# Fitting a nanobody to a glutaredoxin surface

How can a binder cover exposed hydrophobic side chains while accommodating the charges beside them? This site on a glutaredoxin family protein from Actinomycetota poses that problem, with methionine, leucine and tryptophan lying among arginines and acidic residues. All structures and binding outcomes here come from computation, and none has been measured.

Target sequence: MPVTLMLLTRKECHLCEQARQAMQRVGHAVGVSWWERDVDTDAELSYEYGDRVPVVLLRGVEHSFWRVDEARLIADLGG

Starting nanobody: QVQLQESGGGSVQAGGSLRLSCVASGSTSGINIMDWYRQAPGKQRELVAGIIKGYITFYGDFVKGRFTISRDNAKNTVYLQMDSLKPEDTAVYYCAAYVAISYRDYEPYWGHGTQVTVSS

Backbone model:
């Protein structure tokens, strides 16, 4: 069952550390893997998302930005 | 529907390179994610690489920088450049495409697979 869960981040990003911890909790609770991308590794990524990092993408669709809504994300992953 | 056709597989010696292509046809406007998976005999299918919206890439841990996924922005074609190939990369490689209606609704489509064989 392919589930693509991604966190977009930036170096020197205070909120991103909190978001990583939230993603670790969600991934552990639901049993899914997730990926992280640094937006500064790609110009289009930085242009599209750089002002809103950290951003959660679920199946390529923006789920949240700045803060991870853990309860809603767990529910949307089907628990 | 979406129809996926892989190509570019074949035999190569360890250390060599191959480039796989996957062409999507049909109702392709809603494709949000395209992935490459592989399956060796007796093993479960595993994610190799994926690309979201044609540019946001991610890779399975075993890739370790050896493979690169990319997409032609004007076409529904994705590529997997495979460098520094090892015998353990021997598998059937499958293209997958996902039409995401929402983050809860999606339709997966799979290609037929292309064989990659890496000899020592």
């Amino acid at each position: 069952m392919p589930v693509t869960l991604m966190l977009l981040t930036r170096k020197e990003c205070h909120l991103c550390e909190q978001a990583r911890q939230a993603m670790q909790r969600v991934g552990h609770a639901v049993g899914v893997s997730w990926w992280e991308r640094d937006v500064d590794t790609d110009a289009e990524l930085s242009y599209e998302y750089g002002d809103r990092v950290p951003v959660v993408l679920l199946r390529g669709v923006e789920h949240s930005f700045w803060r991870v809504d853990e309860a809603r994300l767990i529910a949307d992953l089907g628990g | 529907q979406v129809q996926l056709q892989e190509s570019g597989g074949g035999s190569v010696q360890a250390g060599g390179s191959l480039r796989l292509s996957c062409v999507a046809s049909g109702s392709t406007s809603g494709i949000n994610i395209m992935d490459w998976y592989r399956q060796a005999p007796g093993k479960q299918r595993e994610l190799v690489a994926g690309i979201i919206k044609g540019y946001i890439t991610f890779y399975g841990d075993f890739v370790k920088g050896r493979f690169t996924i990319s997409r032609d922005n004007a076409k529904n074609t994705v590529y997997l450049q495979m460098d520094s190939l090892k015998p353990e990369d021997t598998a059937v490689y499958y293209c997958a495409a996902y039409v995401a209606i929402s983050y809860r609704d999606y339709e997966p489509y799979w290609g037929h697979g292309t064989q990659v064989t890496v000899s020592s």

Numbering is sequential along each chain and follows no antibody scheme. Each variant is compared with the parent sequence, the best design up to that point.

## 1. N32T/G54S/Y103V

What follows from one substitution in each binding loop?

Prediction: The variant underperforms in silico and is dropped. In CDR1, Asn32 hydrogen-bonds to the target's Arg59 backbone, whereas Thr32 only grazes that residue. In CDR3, Val103 keeps several of tyrosine's contacts but loses target His63 and Arg72. Position 54 makes no lasting contact either way, though replacing glycine could restrict CDR2.

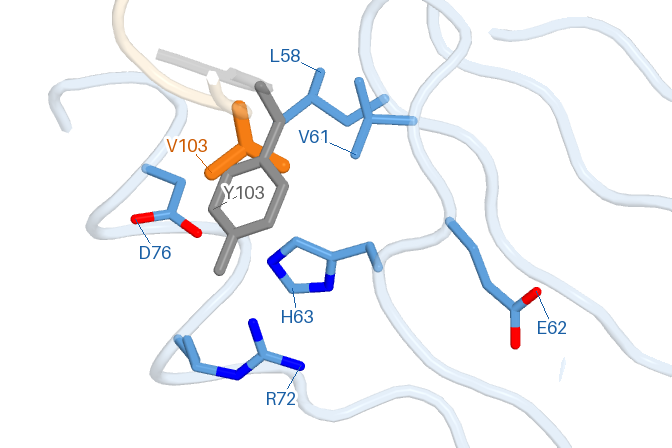
Y103V near target Leu58, Val61, His63 and Arg72, with the old side chain gray, the new one orange and target residues blue. These views use one predicted model apiece and draw its polar contacts as dashes; the text counts only contacts that most of the models share.

## 2. K53Q/Y55F/Y98D

How does the design respond when CDR2 loses a charge and a hydroxyl while CDR3 gains an acid?

Prediction: Predicted affinity increases greatly, and this becomes the parent sequence. Asp98 trades tyrosine's packing on target Pro2 for a salt bridge to target Arg59. Gln53 keeps the hydrogen bond to target Tyr49 and adds one to the Gly60 backbone, while Phe55 still covers target Glu44 and Leu45. The new polar pairings may explain the gain, but no substitution is tested alone.

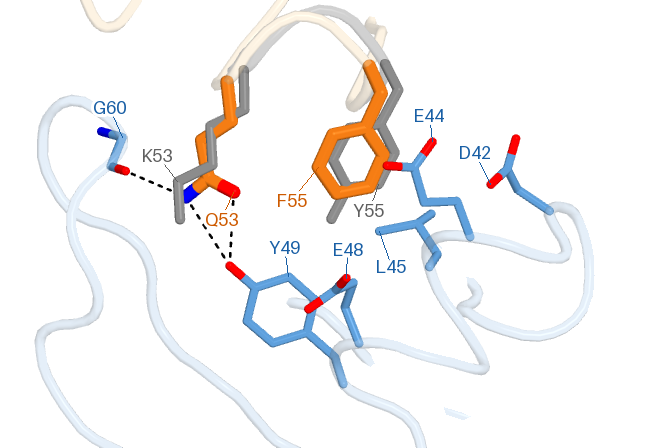
Y55F and K53Q with target Glu44, Leu45, Tyr49 and Gly60.

## 3. F55K/S102A/Y106E

What if two aromatic residues become charged and a serine becomes alanine?

Prediction: The modelled interface deteriorates sharply, so the parent stays. Lys55 forms a salt bridge with target Glu48 but stops packing on Glu44. Glu106 hardly reaches target Arg59, where tyrosine rested, and Ala102 loses a faint contact there. The binder's Tyr103 also loses hydrogen bonds. The added charge pair apparently cannot repay these losses.

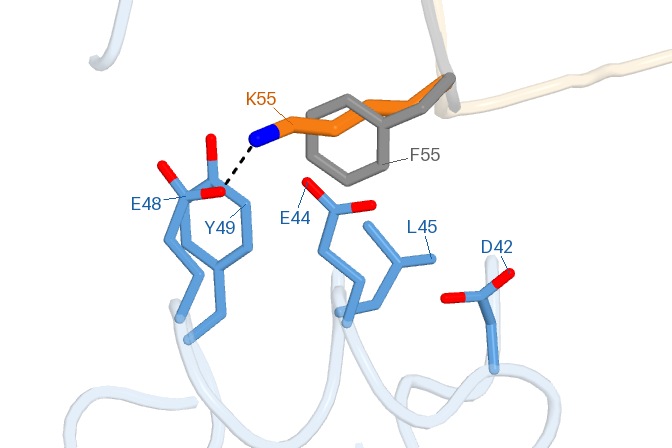
F55K beside target Glu44, Leu45 and Glu48.

## 4. Q53L/I56F

Does a more hydrophobic CDR2 suit the site?

Prediction: The pair is expected to reduce affinity greatly and is discarded. No reliable bound structure emerges to explain why. Leucine cannot make Gln53's side-chain hydrogen bonds to target Tyr49 and Gly60, and phenylalanine may fit poorly where Ile56 meets target Leu45.

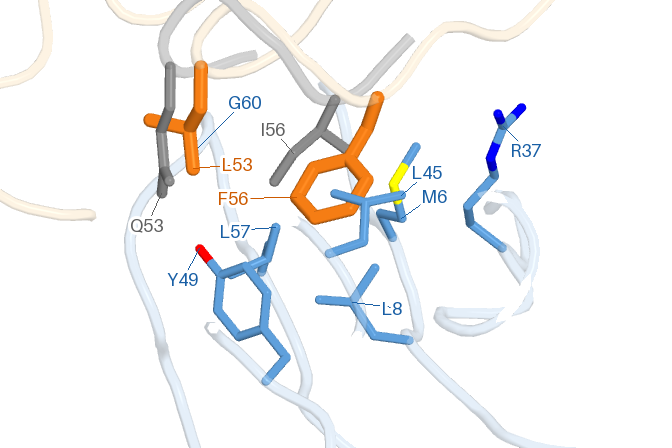
I56F and Q53L with target Leu45, Tyr49 and Gly60.

## 5. I33L/D98K

What comes of reshaping residue 33 and reversing the charge at 98?

Prediction: Predicted affinity decreases steeply, leaving the parent in place. Leu33 keeps target Thr4 but loses Arg59 and Gly60. Lys98 gives up the salt bridge and meets target Met1 and Pro2 instead. Both substitutions thus withdraw from target Arg59, which would plausibly repel a lysine.

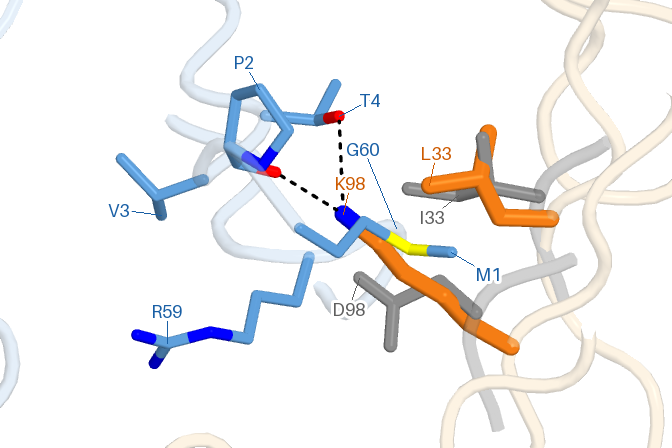
D98K and I33L with target Met1, Pro2, Thr4 and Arg59.

## 6. F55N/F58V

How do smaller side chains fare in place of CDR2's phenylalanines?

Prediction: They underperform badly in silico and are not kept. The binding geometry is uncertain. In the parent, Phe55 lies against target Glu44 and Leu45, and Phe58 against target Thr4, Met6 and Trp35, so lost nonpolar coverage is a likely cause.

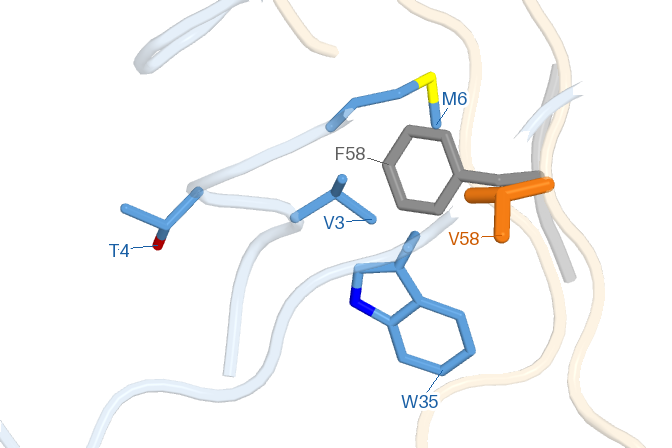
F58V beside target Thr4, Met6 and Trp35.

## 7. N32T/Y103V

What do these two substitutions do in the current parent, with Gly54 intact?

Prediction: They are predicted to strengthen binding and are carried forward. Thr32 holds the hydrogen bond to the target's Arg59 backbone, though not Asn32's bond to target Gly60. Val103 retains none of tyrosine's steady contacts, so the contacts do not explain the gain. The contrast with variant 1 could reflect either the absence of G54S or the changed parent.

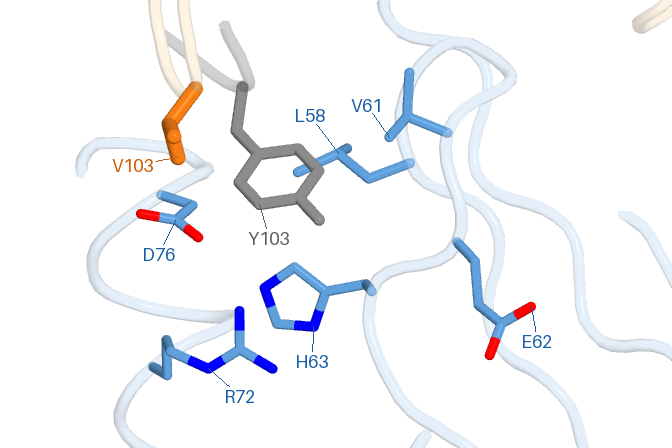
Y103V with target Leu58, Val61, His63 and Asp76.

## 8. I33E/F55R/V99S

What happens when three hydrophobic residues turn polar or charged?

Prediction: The modelled interface deteriorates markedly, and the parent stands. Glu33 hydrogen-bonds to target Thr4 but abandons isoleucine's packing on Arg59 and Gly60. Arg55 pairs with target Glu48 while losing Glu44, and Gln53 loses its bond to target Tyr49. Residue 99 has no stable contact before or after. Stripping water from the new charges may cost more than their bonds return.

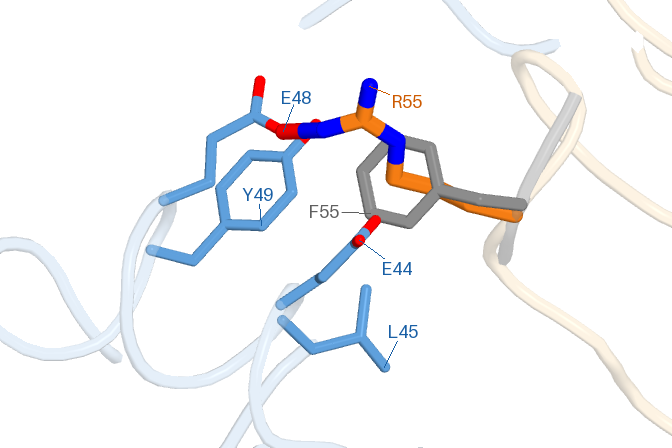
F55R near target Glu44, Leu45, Glu48 and Tyr49.

## 9. F58G/D98Y

What is the effect of removing a ring from CDR2 and adding one to CDR3?

Prediction: This is predicted to weaken binding greatly and is set aside. Gly58 scarcely reaches target Met6 and Trp35, probably leaving exposed the patch that phenylalanine covered. Tyr98 rests against target Arg59 but cannot form aspartate's salt bridge. Either loss could dominate.

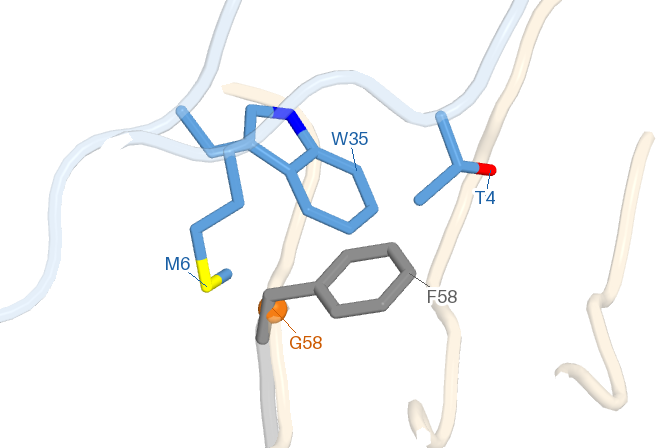
F58G with target Thr4, Met6 and Trp35.

## 10. F55R/D98V/P108D

How does Arg55 fare when CDR3's acid moves from 98 to 108?

Prediction: Predicted affinity is about unchanged, so the parent is retained. Arg55 lies along target Glu44 and Leu45, as phenylalanine did, without a salt bridge. Val98 loses the bridge to target Arg59, while residues 98 and 108 both still touch target Met1. That bridge seems dispensable in this combination, though opposing effects may cancel.

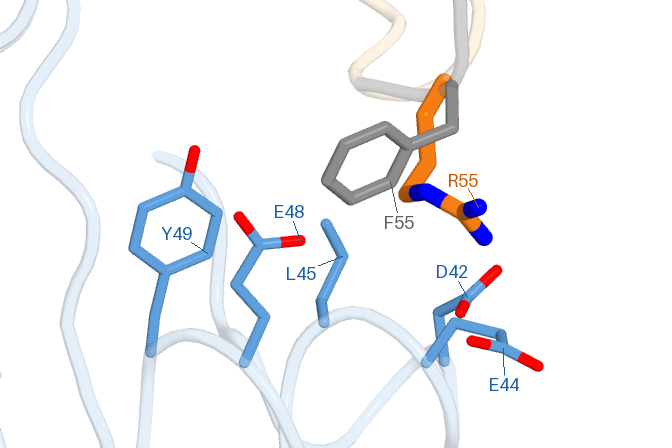
F55R alongside target Glu44 and Leu45.

## 11. D98V/E107S/P108D

What if the same CDR3 pair comes with E107S while Phe55 stays?

Prediction: The variant outperforms its parent in silico and replaces it. Val98 gives up the salt bridge, Asp108 touches target Met1 as proline did, and residue 107 remains without a steady partner. Elsewhere, Val103 gains packing on target Leu58 and a backbone hydrogen bond to Arg59, while Ile52 exchanges target Leu57 for Thr4. The benefit may be indirect, through a better-seated CDR3.

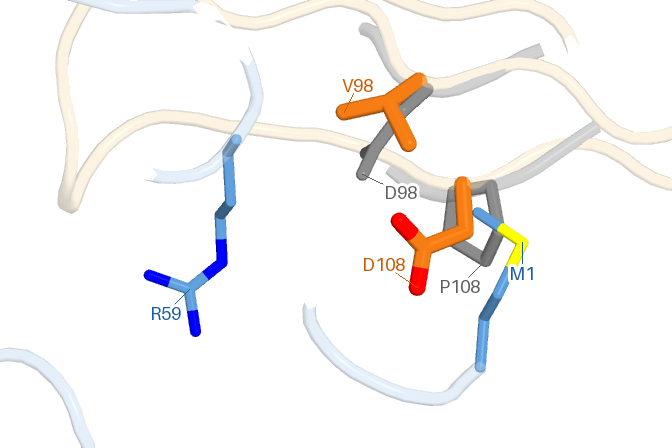
D98V and P108D with target Met1 and Arg59.

## 12. A100F/R104N/Y106R

What results from relocating CDR3's aromatic bulk and positive charge?

Prediction: The change is expected to reduce affinity severely and is rejected. The nanobody cannot be placed with confidence, so the reasons are inferred. Asn104 cannot keep arginine's salt bridge to target Asp76. Arg106 puts a like charge where tyrosine hydrogen-bonded to target Arg59, and Phe100 may crowd a spot that alanine only brushed.

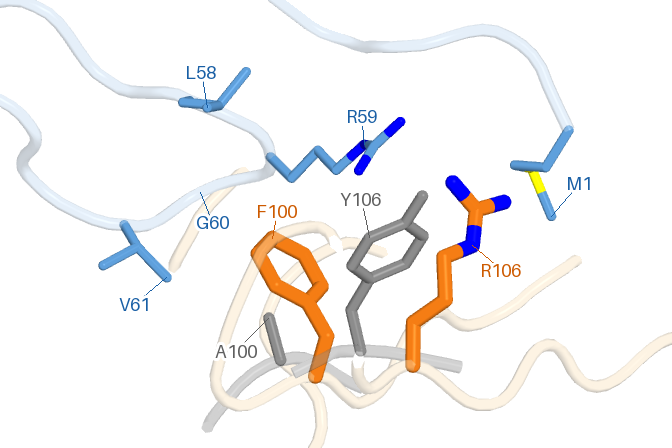
Y106R and A100F near target Arg59 and Val61.

## 13. G30S/I33E/F55R

How do Glu33 and Arg55 behave in this parent, together with Ser30?

Prediction: Predicted affinity decreases sharply, and the parent continues. Arg55 forms salt bridges with target Asp42 and Glu44, but Glu33 again bonds to target Thr4 while losing Arg59 and Gly60. Thr57 loses its backbone hydrogen bond to target Arg37, and residue 30 stays out of steady contact. Since Arg55 is tolerated in variant 10, suspicion falls on Glu33, although it is never isolated.

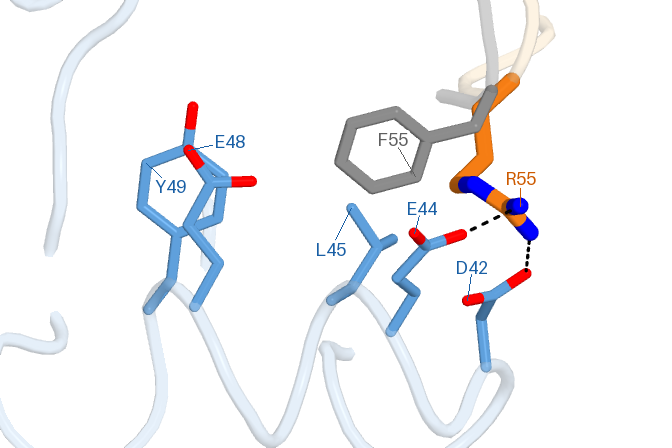
F55R with target Asp42, Glu44 and Leu45.

## 14. F55L/A97M/Y106F

What do three substitutions to nonpolar side chains bring?

Prediction: The variant underperforms by a wide margin in silico and is dropped. Leu55 loses target Leu45, and Phe106 lacks the hydroxyl to hydrogen-bond with target Arg59. Met97, like alanine, only skims target Met1. The binder's Thr32 and Ile33 also lose their packing on target Gly60, suggesting that the disturbance spreads to CDR1.

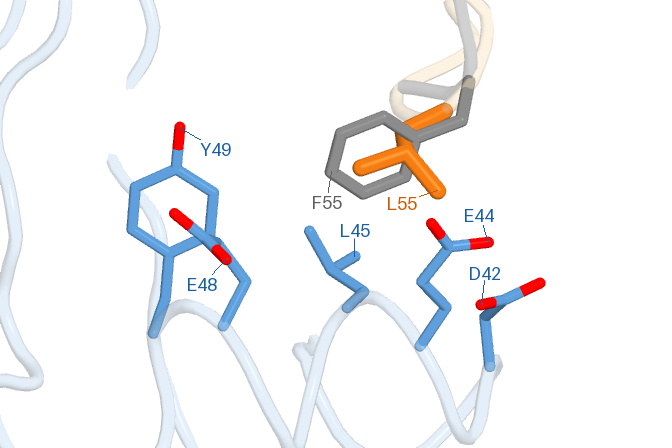
F55L beside target Glu44 and Leu45.

## 15. T32A/I52W/Y59R

What happens with a smaller residue 32, a larger 52 and a charged 59 in the binder?

Prediction: Together they are predicted to weaken binding greatly, and none is kept. No dependable complex is obtained. Tryptophan may be too large for Ile52's place against target Thr4, Met6 and Gly60, and alanine lacks Thr32's hydrogen-bonding hydroxyl. The binder's Tyr59 has only a marginal contact with target Trp35 to lose.

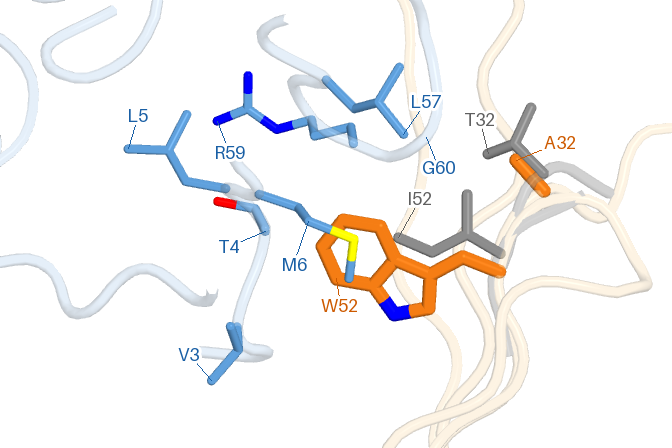
I52W and T32A with target Thr4, Met6, Arg59 and Gly60.

## 16. I52Q/F55V

How does CDR2 respond to an amide at 52 and a short branched side chain at 55?

Prediction: Predicted affinity decreases greatly, so the parent remains. The bound arrangement is unresolved. Gln52 would bring a polar group to isoleucine's contact with target Met6, and valine probably cannot span target Glu44 and Leu45 as phenylalanine does.

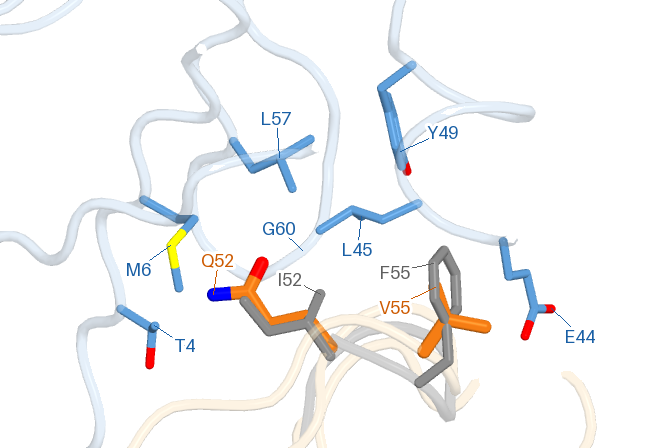
I52Q and F55V with target Thr4, Met6, Glu44 and Leu45.

## The resulting design

Variant 11 is the best overall, carrying N32T/K53Q/Y55F/Y98V/Y103V/E107S/P108D. It far outperforms the starting nanobody in silico, and its interface is modelled with confidence.

Final sequence: QVQLQESGGGSVQAGGSLRLSCVASGSTSGITIMDWYRQAPGKQRELVAGIIQGFITFYGDFVKGRFTISRDNAKNTVYLQMDSLKPEDTAVYYCAAVVAISVRDYSDYWGHGTQVTVSS

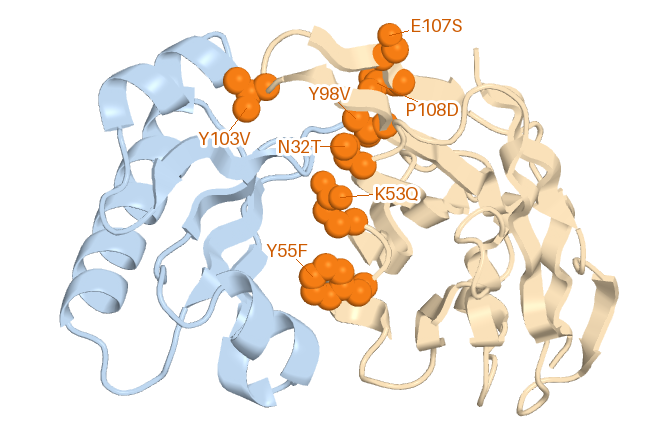
The final complex, with the target pale blue, the binder pale orange and side chains that differ from the start as orange spheres.

## What this target wants

Because substitutions always come in groups, preferences at single positions are inferences. The predictions favor a hydrophobic center: Ile33 against target Thr4, Arg59 and Gly60, Ile52 against target Met6, Phe58 over target Met6 and Trp35, and Phe55 along target Glu44 and Leu45.

Around it, they favor polar partners: Thr32 and Gln53 for the target backbone at Arg59 and Gly60, Thr57 for target Arg37, Tyr106 for target Arg59, and Arg104 for target Asp76. Binder positions 98 and 103 accept valine in a suitable background.

The predictions disfavor variants that shrink Phe58, replace Ile33, make residue 52 bulky or polar, or remove Tyr106. No variant that exchanges Phe55 for a positive charge comes out ahead, even when salt bridges form, so they favor preserving nonpolar packing over trading it for charge pairs.